# Nanobody Replacements Against a SnoaL-like Protein: Questions and Answers

The target is the SnoaL-like protein from Promicromonosporaceae.

Target sequence: MTTTRLSAHDLIDGWGRLWNGELGLAPWLVTDDFTIRFGNPALAADADALRGPEALAEFIGAFRAGRDGLRYATTVERSGPGHAVCVWRADDDAAGVRVGGIDVFDLGDDGRAAHVWSVTAGRPLA

Starting nanobody, numbered sequentially from its first residue: DVQLQASGGGSVQAGGSLRLSCVASQNNVLSQLSGWYRQVPGSQRERVALISGDRTRYAGSVEGRFTISRDNAKNSIYLQMNNLKPEDSAVYYCRAFYKESYWGQGTQVTVSS

Folding the sequences together gives this model.
């Protein structure tokens, strides 16, 4: 990690790439004590205990197993002091998946995500 | 089925150096996220160094003294440990994240004062 603070844009871009399978990005995007909370009940039981970049990388890897066609894209991003927000969509043509969601990022001192609230919608929002 | 083989540990006096090696049994296992962790008896394993592509990250206690590197042609990562201190004594483990997580067996590093 350089001494330069991670910008919200670079965080959100990296976040999309991470969920698209670039698992090696996790330690550069999230803090060592990172936590995440999903509104999607299918993810919540495993994710509520998740801590840190290694656990996040393992979780995403397991989630993507059998979902090779799932692709994430950011459609809107916003940021302010200590916070960032993205509106995203995910598509898997082979599985007939077209969903969206909103992630809210609490940022640590160096711009990495310390906590994320992730809400999935049943359709793309933008 | 995937195996990580760690080696290079040993005994050294404070101020000395050691180089650890970790070899993966299959291609690409070390290609995304991999690194070195260490454990003192009675404690949790702690992260020492991580590598992904050209990016590296170190625990504060080893920064400036340890260097992680990767050789893709040899399916290997390395940890060069310089200016060793007694508090660096631990069992060192390599770890890789590739579809799932893999651990190597430990290699003992002992630094005497």

Structures and outcomes here are all computed, not measured: each verdict on binding reflects how a structure prediction model scored the modelled interface.

1. What does p.Leu50Phe do to the starting design, which serves as the first template? Leu50 lies in the second binding loop, CDR2, where its nonpolar side chain rests against the target's Pro27. Phenylalanine is also nonpolar, but larger, flat and aromatic. The replacement is less likely to bind, by the model, and the template stays as it was. The new side chain has no reliably modelled position, so its contacts cannot be read. One plausible reason is that the bulkier ring does not fit the space leucine fills beside Pro27.

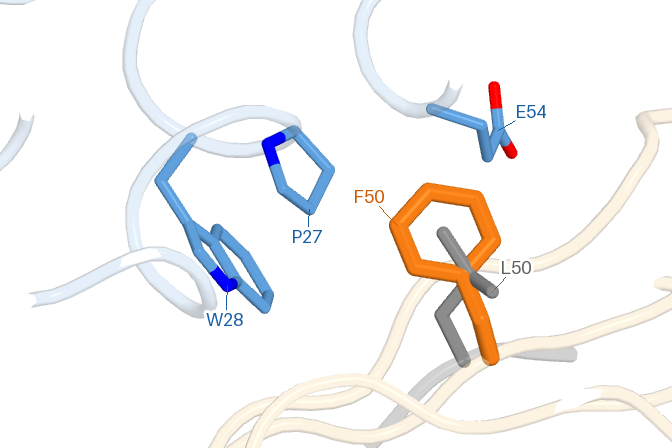
Close-up of p.Leu50Phe with target residues Pro27, Trp28 and Glu54; the old side chain is gray, the new one orange and the target's residues blue. Throughout, dashed lines are the polar contacts of just the one model drawn; the discussion ignores those that don't recur across predictions.

2. Can a flexible side chain stand in for an aromatic one in p.Phe97Met? Phe97 sits in CDR3, the third binding loop, and lies against the target's Glu54 and Glu58, touching the carbon-rich parts of two acidic residues. Methionine keeps the nonpolar character but loses the ring. By the score, the two versions are level, so phenylalanine stays in the template. Met97 keeps its contact with Glu58 and trades Glu54 for Ala57. Probably one nonpolar surface is simply replacing another here.

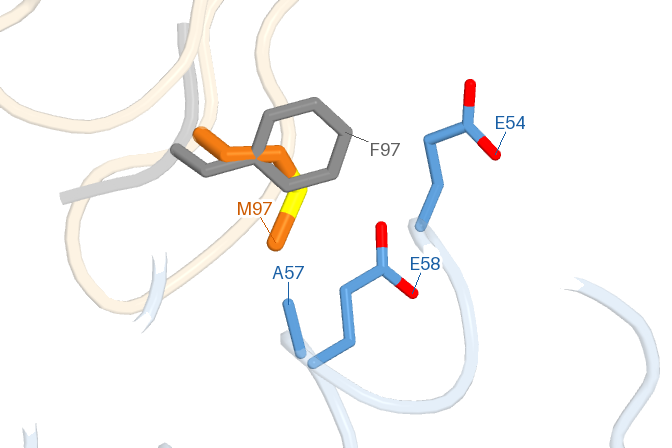
Close-up of p.Phe97Met with target residues Glu54, Ala57 and Glu58.

3. How does the template respond to p.Ser31Ala/p.Ser101Gly? Ser31, in the first binding loop, CDR1, has no lasting contact with the target. Ser101, in CDR3, hydrogen-bonds to the target's Glu58 and also lies against it. The pair is expected to hurt binding, and neither replacement is kept. The model does not settle on a position for Ala31 or Gly101. Glycine has no side chain with which to hydrogen-bond to Glu58, which may contribute, but the two changes were made together and their effects cannot be separated.

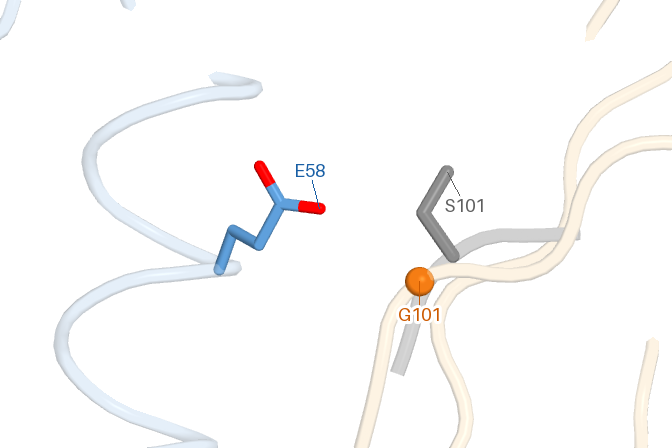
Close-up of p.Ser101Gly with target residue Glu58.

4. Does it matter which nonpolar side chain occupies position 33, as p.Leu33Ile asks? Leu33 is in CDR1 and nestles against the target's Pro27 and Trp28. Isoleucine has the same number of carbons, but branches closer to the backbone. By the score the isoleucine version is inferior, and Leu33 remains. No dependable placement emerges for Ile33. Since greasiness hardly changes, the likelier issue is shape.

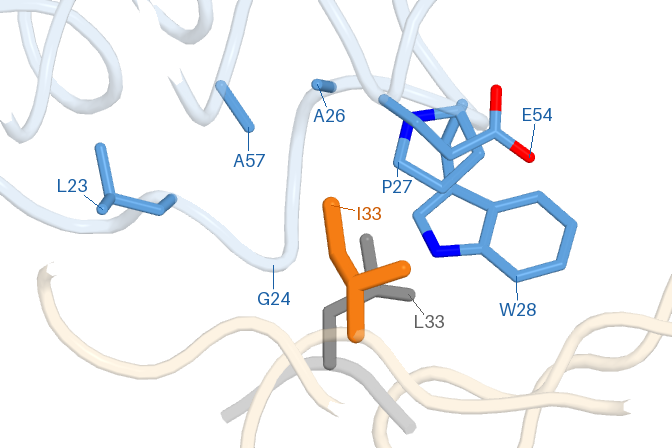
Close-up of p.Leu33Ile with target residues Leu23, Gly24, Ala26, Pro27, Trp28, Glu54 and Ala57.

5. What if the same position carries a positive charge, through p.Leu33Lys? The template still has Leu33 against the target's Pro27 and Trp28, a largely nonpolar contact. Lysine is longer and ends in a charged group. This round brings a large predicted loss: the variant is much less likely to bind, by the model, and is set aside. Lys33 cannot be placed with confidence. A charge pressed against nonpolar surface gives up its contact with water, a likely cost here.

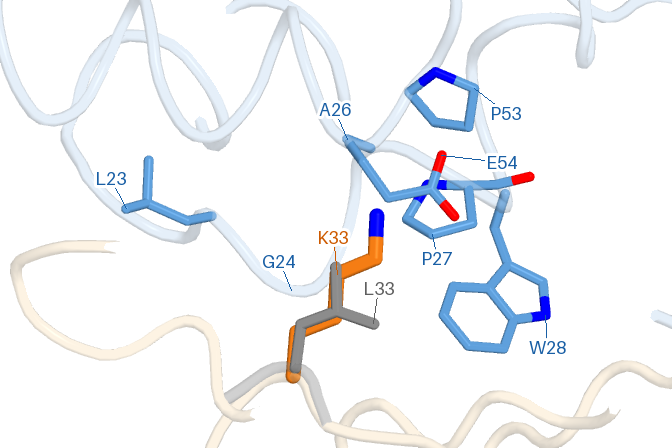
Close-up of p.Leu33Lys, laid onto the earlier design's pose, with target residues Leu23, Gly24, Ala26, Pro27, Trp28, Pro53 and Glu54.

6. Would a lysine near two glutamates be welcome, as in p.Ile51Val/p.Phe97Lys? Ile51, in CDR2, only grazes the target's Trp28, and valine trims it slightly. Phe97, in CDR3, covers Glu54 and Glu58, so lysine would bring a positive charge close to two negative ones. Even so, the pair is far inferior by the score, and the template keeps Ile51 and Phe97. Neither new residue has a trustworthy position in the model. The loss of phenylalanine's broad nonpolar surface may outweigh any attraction between charges, though this round does not isolate either change.

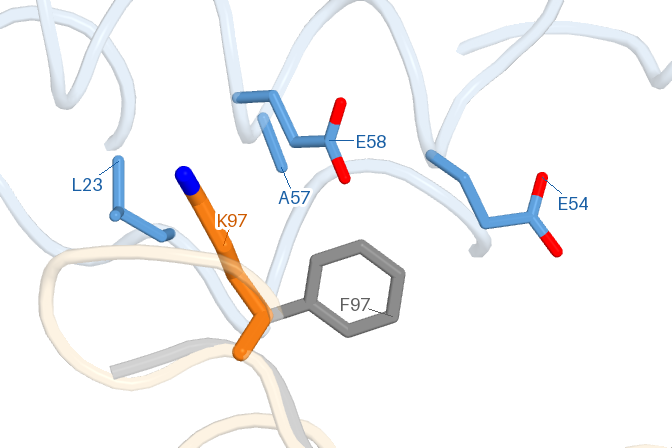
Close-up of p.Phe97Lys, laid onto the earlier design's pose, with target residues Leu23, Glu54, Ala57 and Glu58.

7. What follows from p.Ser52Asp/p.Phe97Tyr? Ser52, in CDR2, hydrogen-bonds through its side chain to the backbone of the target's Gly24 and lies against Gly24 and Trp28. Phe97 rests on Glu54 and Glu58; tyrosine would keep the ring and add a hydroxyl. The pair is expected to hurt binding badly, so both original residues stay. The model is unsure where Asp52 and Tyr97 go. Aspartate adds a negative charge to a face whose target side is rich in glutamate, and repulsion is one possible cause, but the share of each replacement is unknown.

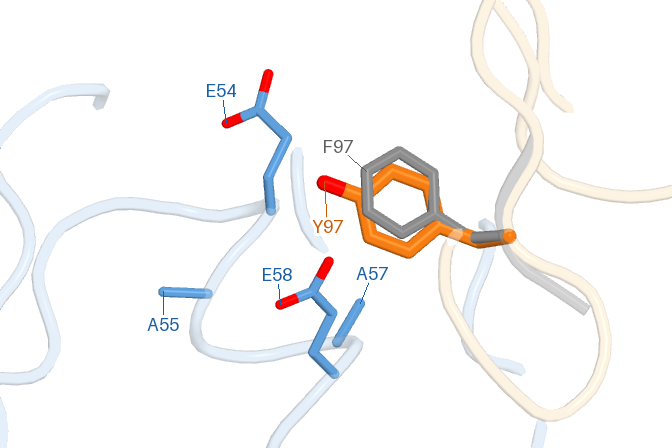
Close-up of p.Phe97Tyr, laid onto the earlier design's pose, with target residues Glu54, Ala55, Ala57 and Glu58.

8. If the charge at position 33 is negative instead, as in p.Leu33Glu, is the result any different? The leucine being replaced touches the target's Pro27 and Trp28. Glutamate is acidic and strongly water-loving. It is less likely to bind than the template, by the model, a clear loss though not as heavy a one as lysine's. Glu33 has no settled position. With either sign of charge faring poorly, the simplest inference is that this nonpolar spot disfavors charge itself.

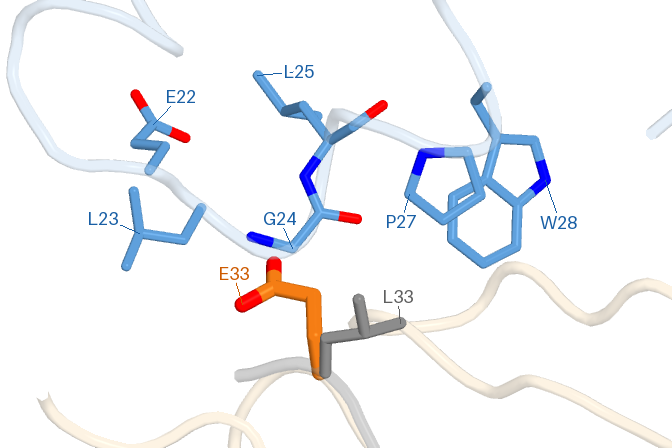
Close-up of p.Leu33Glu, laid onto the earlier design's pose, with target residues Glu22, Leu23, Gly24, Leu25, Pro27 and Trp28.

9. Can two swaps between positively charged residues matter, as in p.Arg57Lys/p.Lys99Arg? Arg57, in CDR2, lies against the target's Met1 and Trp28, uncomfortably close to the like-charged Arg112. Lys99, in CDR3, lightly touches Leu23 and Gly61. The pair is superior by the score and becomes the new template. Lys57 now rests on Pro27 and Trp28, still near Arg112, while Arg99 lightly reaches Leu23, Glu58, Gly61, Ala62 and Asp68. Arginine's positive charge near Glu58 and Asp68 may help, but the gain belongs to the pair.

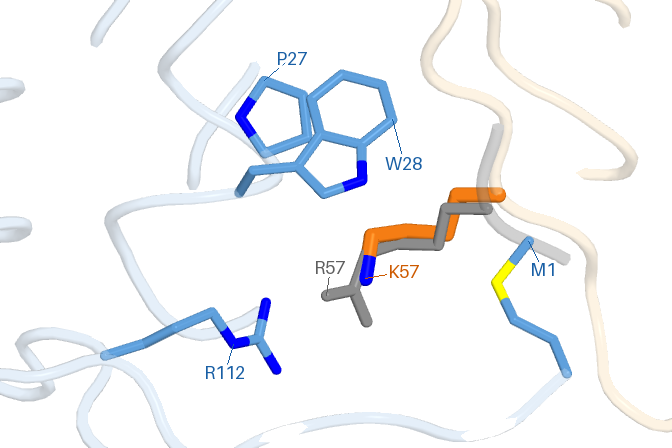
Close-up of p.Arg57Lys with target residues Met1, Pro27, Trp28 and Arg112.

10. How does the updated template take two charges in CDR2, through p.Leu50Arg/p.Ser52Glu? Leu50 lies against the target's Pro27. Ser52 hydrogen-bonds to the backbone of Gly24 and touches Gly24 and Trp28. Arginine and glutamate are both larger than what they replace, and opposite in charge. The double variant is far less likely to bind, by the model, and goes no further. Neither side chain is placed confidently. Putting long charged groups beside Pro27 and Trp28 is a likely penalty, though the round cannot say which one costs more.

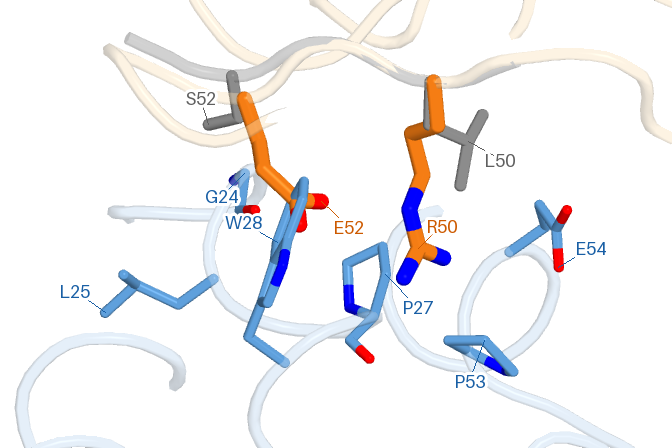
Close-up of p.Leu50Arg/p.Ser52Glu, laid onto the earlier design's pose, with target residues Gly24, Leu25, Pro27, Trp28, Pro53 and Glu54.

11. Is one positive residue as good as another at position 95, in p.Thr56Lys/p.Arg95Lys? Thr56, in CDR2, just brushes the target's Trp28. Arg95, in CDR3, forms a salt bridge with Glu58. The pair is expected to hurt, and the template is unchanged. Yet Lys56 still brushes Trp28, and Lys95 still forms the salt bridge with Glu58. The listed contacts therefore do not explain the loss, nor show which replacement is responsible.

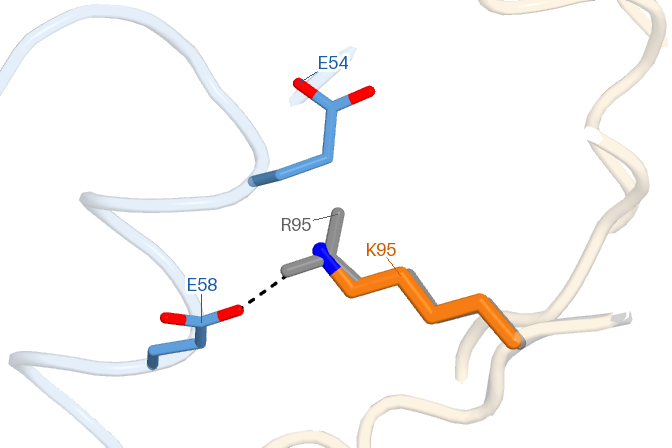
Close-up of p.Arg95Lys with target residues Glu54 and Glu58.

12. What does an aromatic ring do at position 57, in p.Lys57Tyr? The template's Lys57 lies along the target's Pro27 and Trp28, with the positive Arg112 close by. Tyrosine would remove that like-charge proximity and could offer a ring to Trp28. Nevertheless, it is inferior by a wide margin on the score, and Lys57 stays. The model does not commit to a position for Tyr57. A rigid ring may fit less well than lysine's slim, flexible chain, but the contacts cannot confirm this.

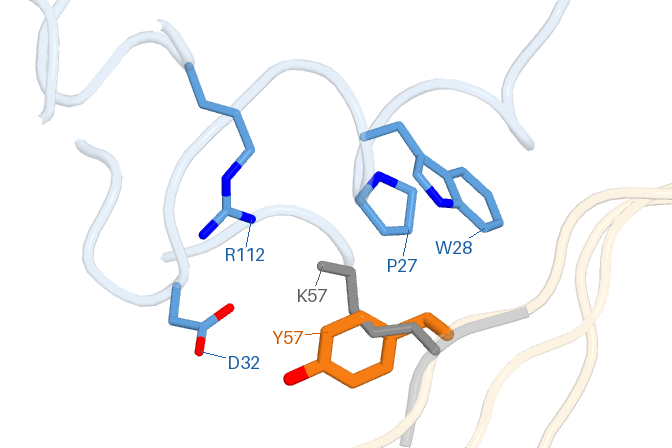
Close-up of p.Lys57Tyr with target residues Pro27, Trp28, Asp32 and Arg112.

13. Can new contacts make up for old ones in p.Ser52Val/p.Ser101Asn? Ser52 hydrogen-bonds to the backbone of the target's Gly24 and lies against Gly24 and Trp28; Ser101 hydrogen-bonds to Glu58. By the model, the pair is much less likely to bind, and both serines remain. The nanobody now sits differently on the target: Val52 lies against Pro27, Glu54 and Ala57, and Asn101 hydrogen-bonds to the backbone of Gly61. Both replacements are bulkier than serine, which may help push the nanobody from its earlier pose, but their effects are entangled.

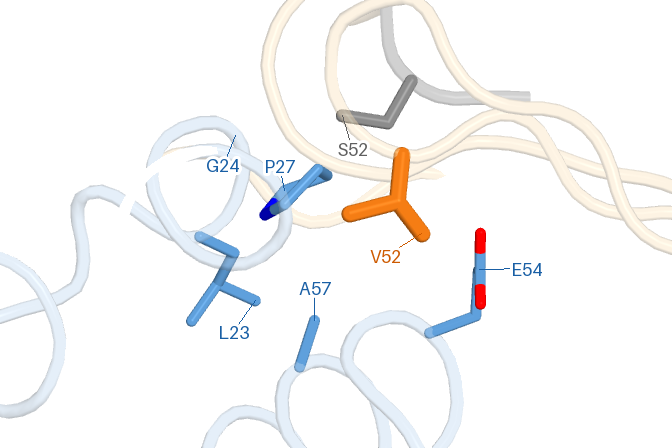
Close-up of p.Ser52Val, with the old binder laid onto the new pose, and target residues Leu23, Gly24, Pro27, Glu54 and Ala57.

14. Would a polar but uncharged side chain suit position 33, through p.Leu33Gln? In the current template, Leu33 rests on the target's Pro27. Glutamine is somewhat longer and carries an amide. The replacement is expected to hurt binding severely, so leucine is retained. Gln33 has no clear modelled position. Removing the charge is evidently not enough; a polar amide facing nonpolar surface probably still pays for lost contact with water.

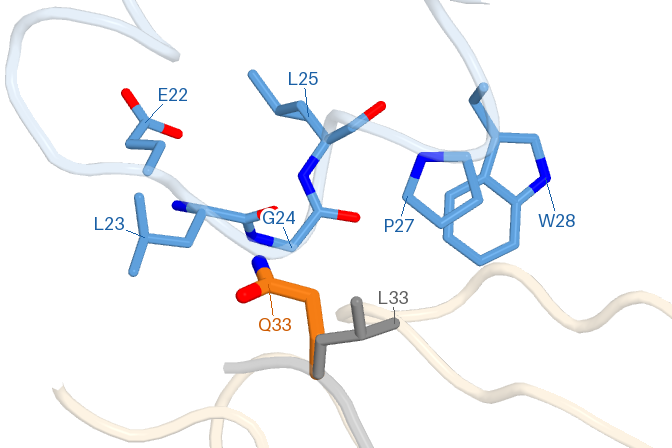
Close-up of p.Leu33Gln, laid onto the earlier design's pose, with target residues Glu22, Leu23, Gly24, Leu25, Pro27 and Trp28.

15. What becomes of the interface under p.Arg95Pro? Arg95 holds a salt bridge with the target's Glu58, and proline has no charge to offer. The variant is inferior by the score, and Arg95 stays. Pro95 makes no lasting contact, and the whole pose shifts. Tyr37 gains contact with Glu54, Arg47 with Pro53 and Leu50 with Trp28, while Leu33 leaves Pro27 and Ser52 loses both its hydrogen bond to Gly24's backbone and its packing there. The missing salt bridge is a likely part of the cost.

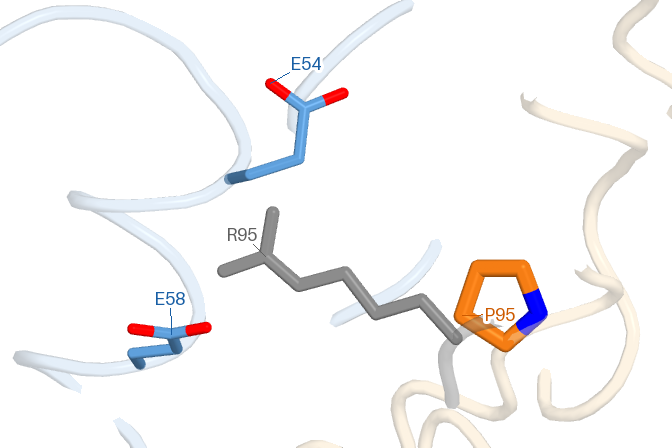
Close-up of p.Arg95Pro with target residues Glu54 and Glu58.

16. What does p.Glu100Gly change, given that Glu100 has no lasting contact with the target? This CDR3 residue carries a negative charge, and glycine removes the side chain altogether. The variant is more likely to bind, by the model, and becomes the template. Gly100 lightly touches the target's Glu58, Gly61 and Ala62, and neighboring Phe97 gains contact with Ala57. Taking a negative charge away from the vicinity of Glu58 probably eases repulsion.

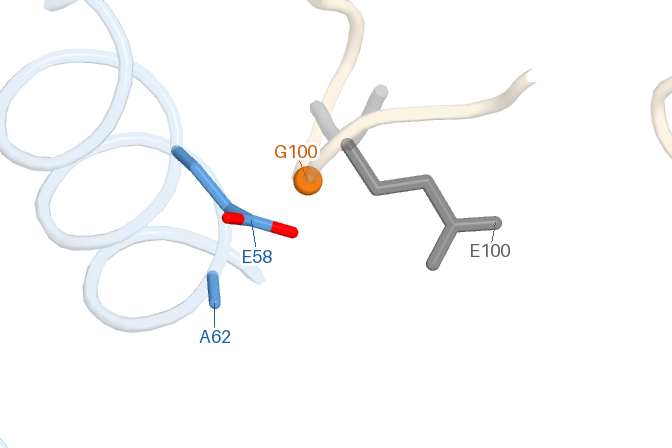
Close-up of p.Glu100Gly with target residues Glu58 and Ala62.

17. Can position 52 do without a side chain, as p.Ser52Gly asks? Ser52 still hydrogen-bonds to the backbone of the target's Gly24 and lies against Gly24 and Trp28, all of which glycine puts at risk. By the score, the glycine version is far superior, and it is the template from here on. Gly52 touches Gly24 and Trp28 only lightly, so its own contacts do not explain the gain. Perhaps the smaller residue lets the surrounding surfaces settle together better.

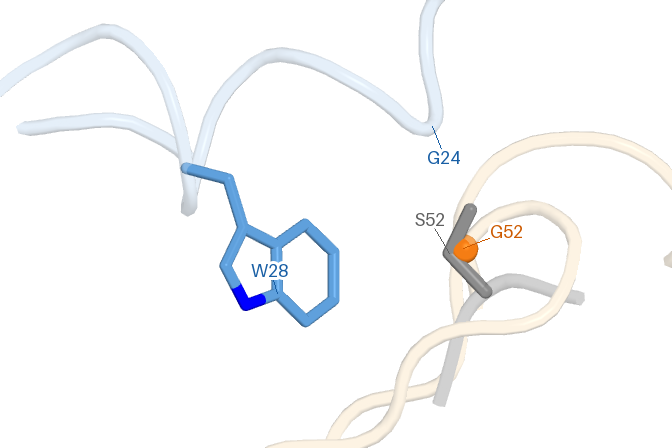
Close-up of p.Ser52Gly with target residues Gly24 and Trp28.

18. How does p.Gln32Arg/p.Phe97Leu fare? Gln32, in CDR1, lies against the target's Glu22 and hydrogen-bonds to the backbone of Leu23. Phe97 covers Glu54, Ala57 and Glu58. The pair is less likely to bind, by the model, and the template holds. Arg32 lies against Leu23 without the earlier hydrogen bond, Leu97 keeps Glu54 and Glu58 but loses Ala57, and Ser101 loses its hydrogen bond to Glu58. These losses fit the verdict, though they cannot be assigned to one replacement.

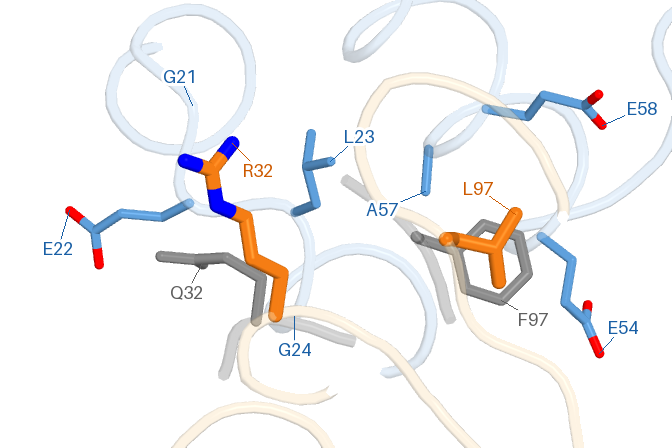
Close-up of p.Gln32Arg/p.Phe97Leu with target residues Gly21, Glu22, Leu23, Gly24, Glu54, Ala57 and Glu58.

The best design is therefore the template from round 17, which carries p.Ser52Gly/p.Arg57Lys/p.Lys99Arg/p.Glu100Gly and is predicted to bind far better than the start.

Final sequence: DVQLQASGGGSVQAGGSLRLSCVASQNNVLSQLSGWYRQVPGSQRERVALIGGDRTKYAGSVEGRFTISRDNAKNSIYLQMNNLKPEDSAVYYCRAFYRGSYWGQGTQVTVSS

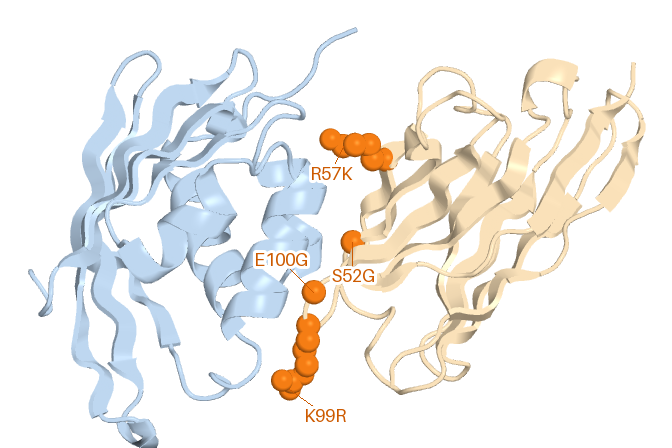
The whole final complex, with the target in pale blue, the binder in pale orange and the side chains that differ from the start as orange spheres.

What does this target want from a binder? The predictions favor a nonpolar patch facing Pro27 and Trp28, flanked by positive charges that meet the target's acids. Position 33 asks for leucine specifically: isoleucine, lysine, glutamate and glutamine all lose. Leucine also suits position 50, where phenylalanine loses and arginine fails as part of a pair. Position 97 favors a nonpolar side chain: phenylalanine and methionine score alike, while lysine, tyrosine and leucine appear only in losing pairs.

Among the charged positions, Arg95 pairs with Glu58 and is best kept, and in the final model Arg99 forms a salt bridge with Asp68. Lysine is favored over tyrosine at position 57, though its advantage over arginine was seen only alongside Arg99. Tyr37 and Arg47 also engage Glu54, but neither was varied.

Small residues do well at two places. Glycine at position 52 brings a large predicted gain, whereas aspartate, glutamate and valine there all sit in losing pairs. Glycine at position 100 removes an unhelpful negative charge. Ser101 seems worth keeping for its hydrogen bond to Glu58, with the caution that it was only ever changed in company. Above all, the predictions advise against polar or charged groups at position 33, and against judging a replacement only by the contacts it appears to lose.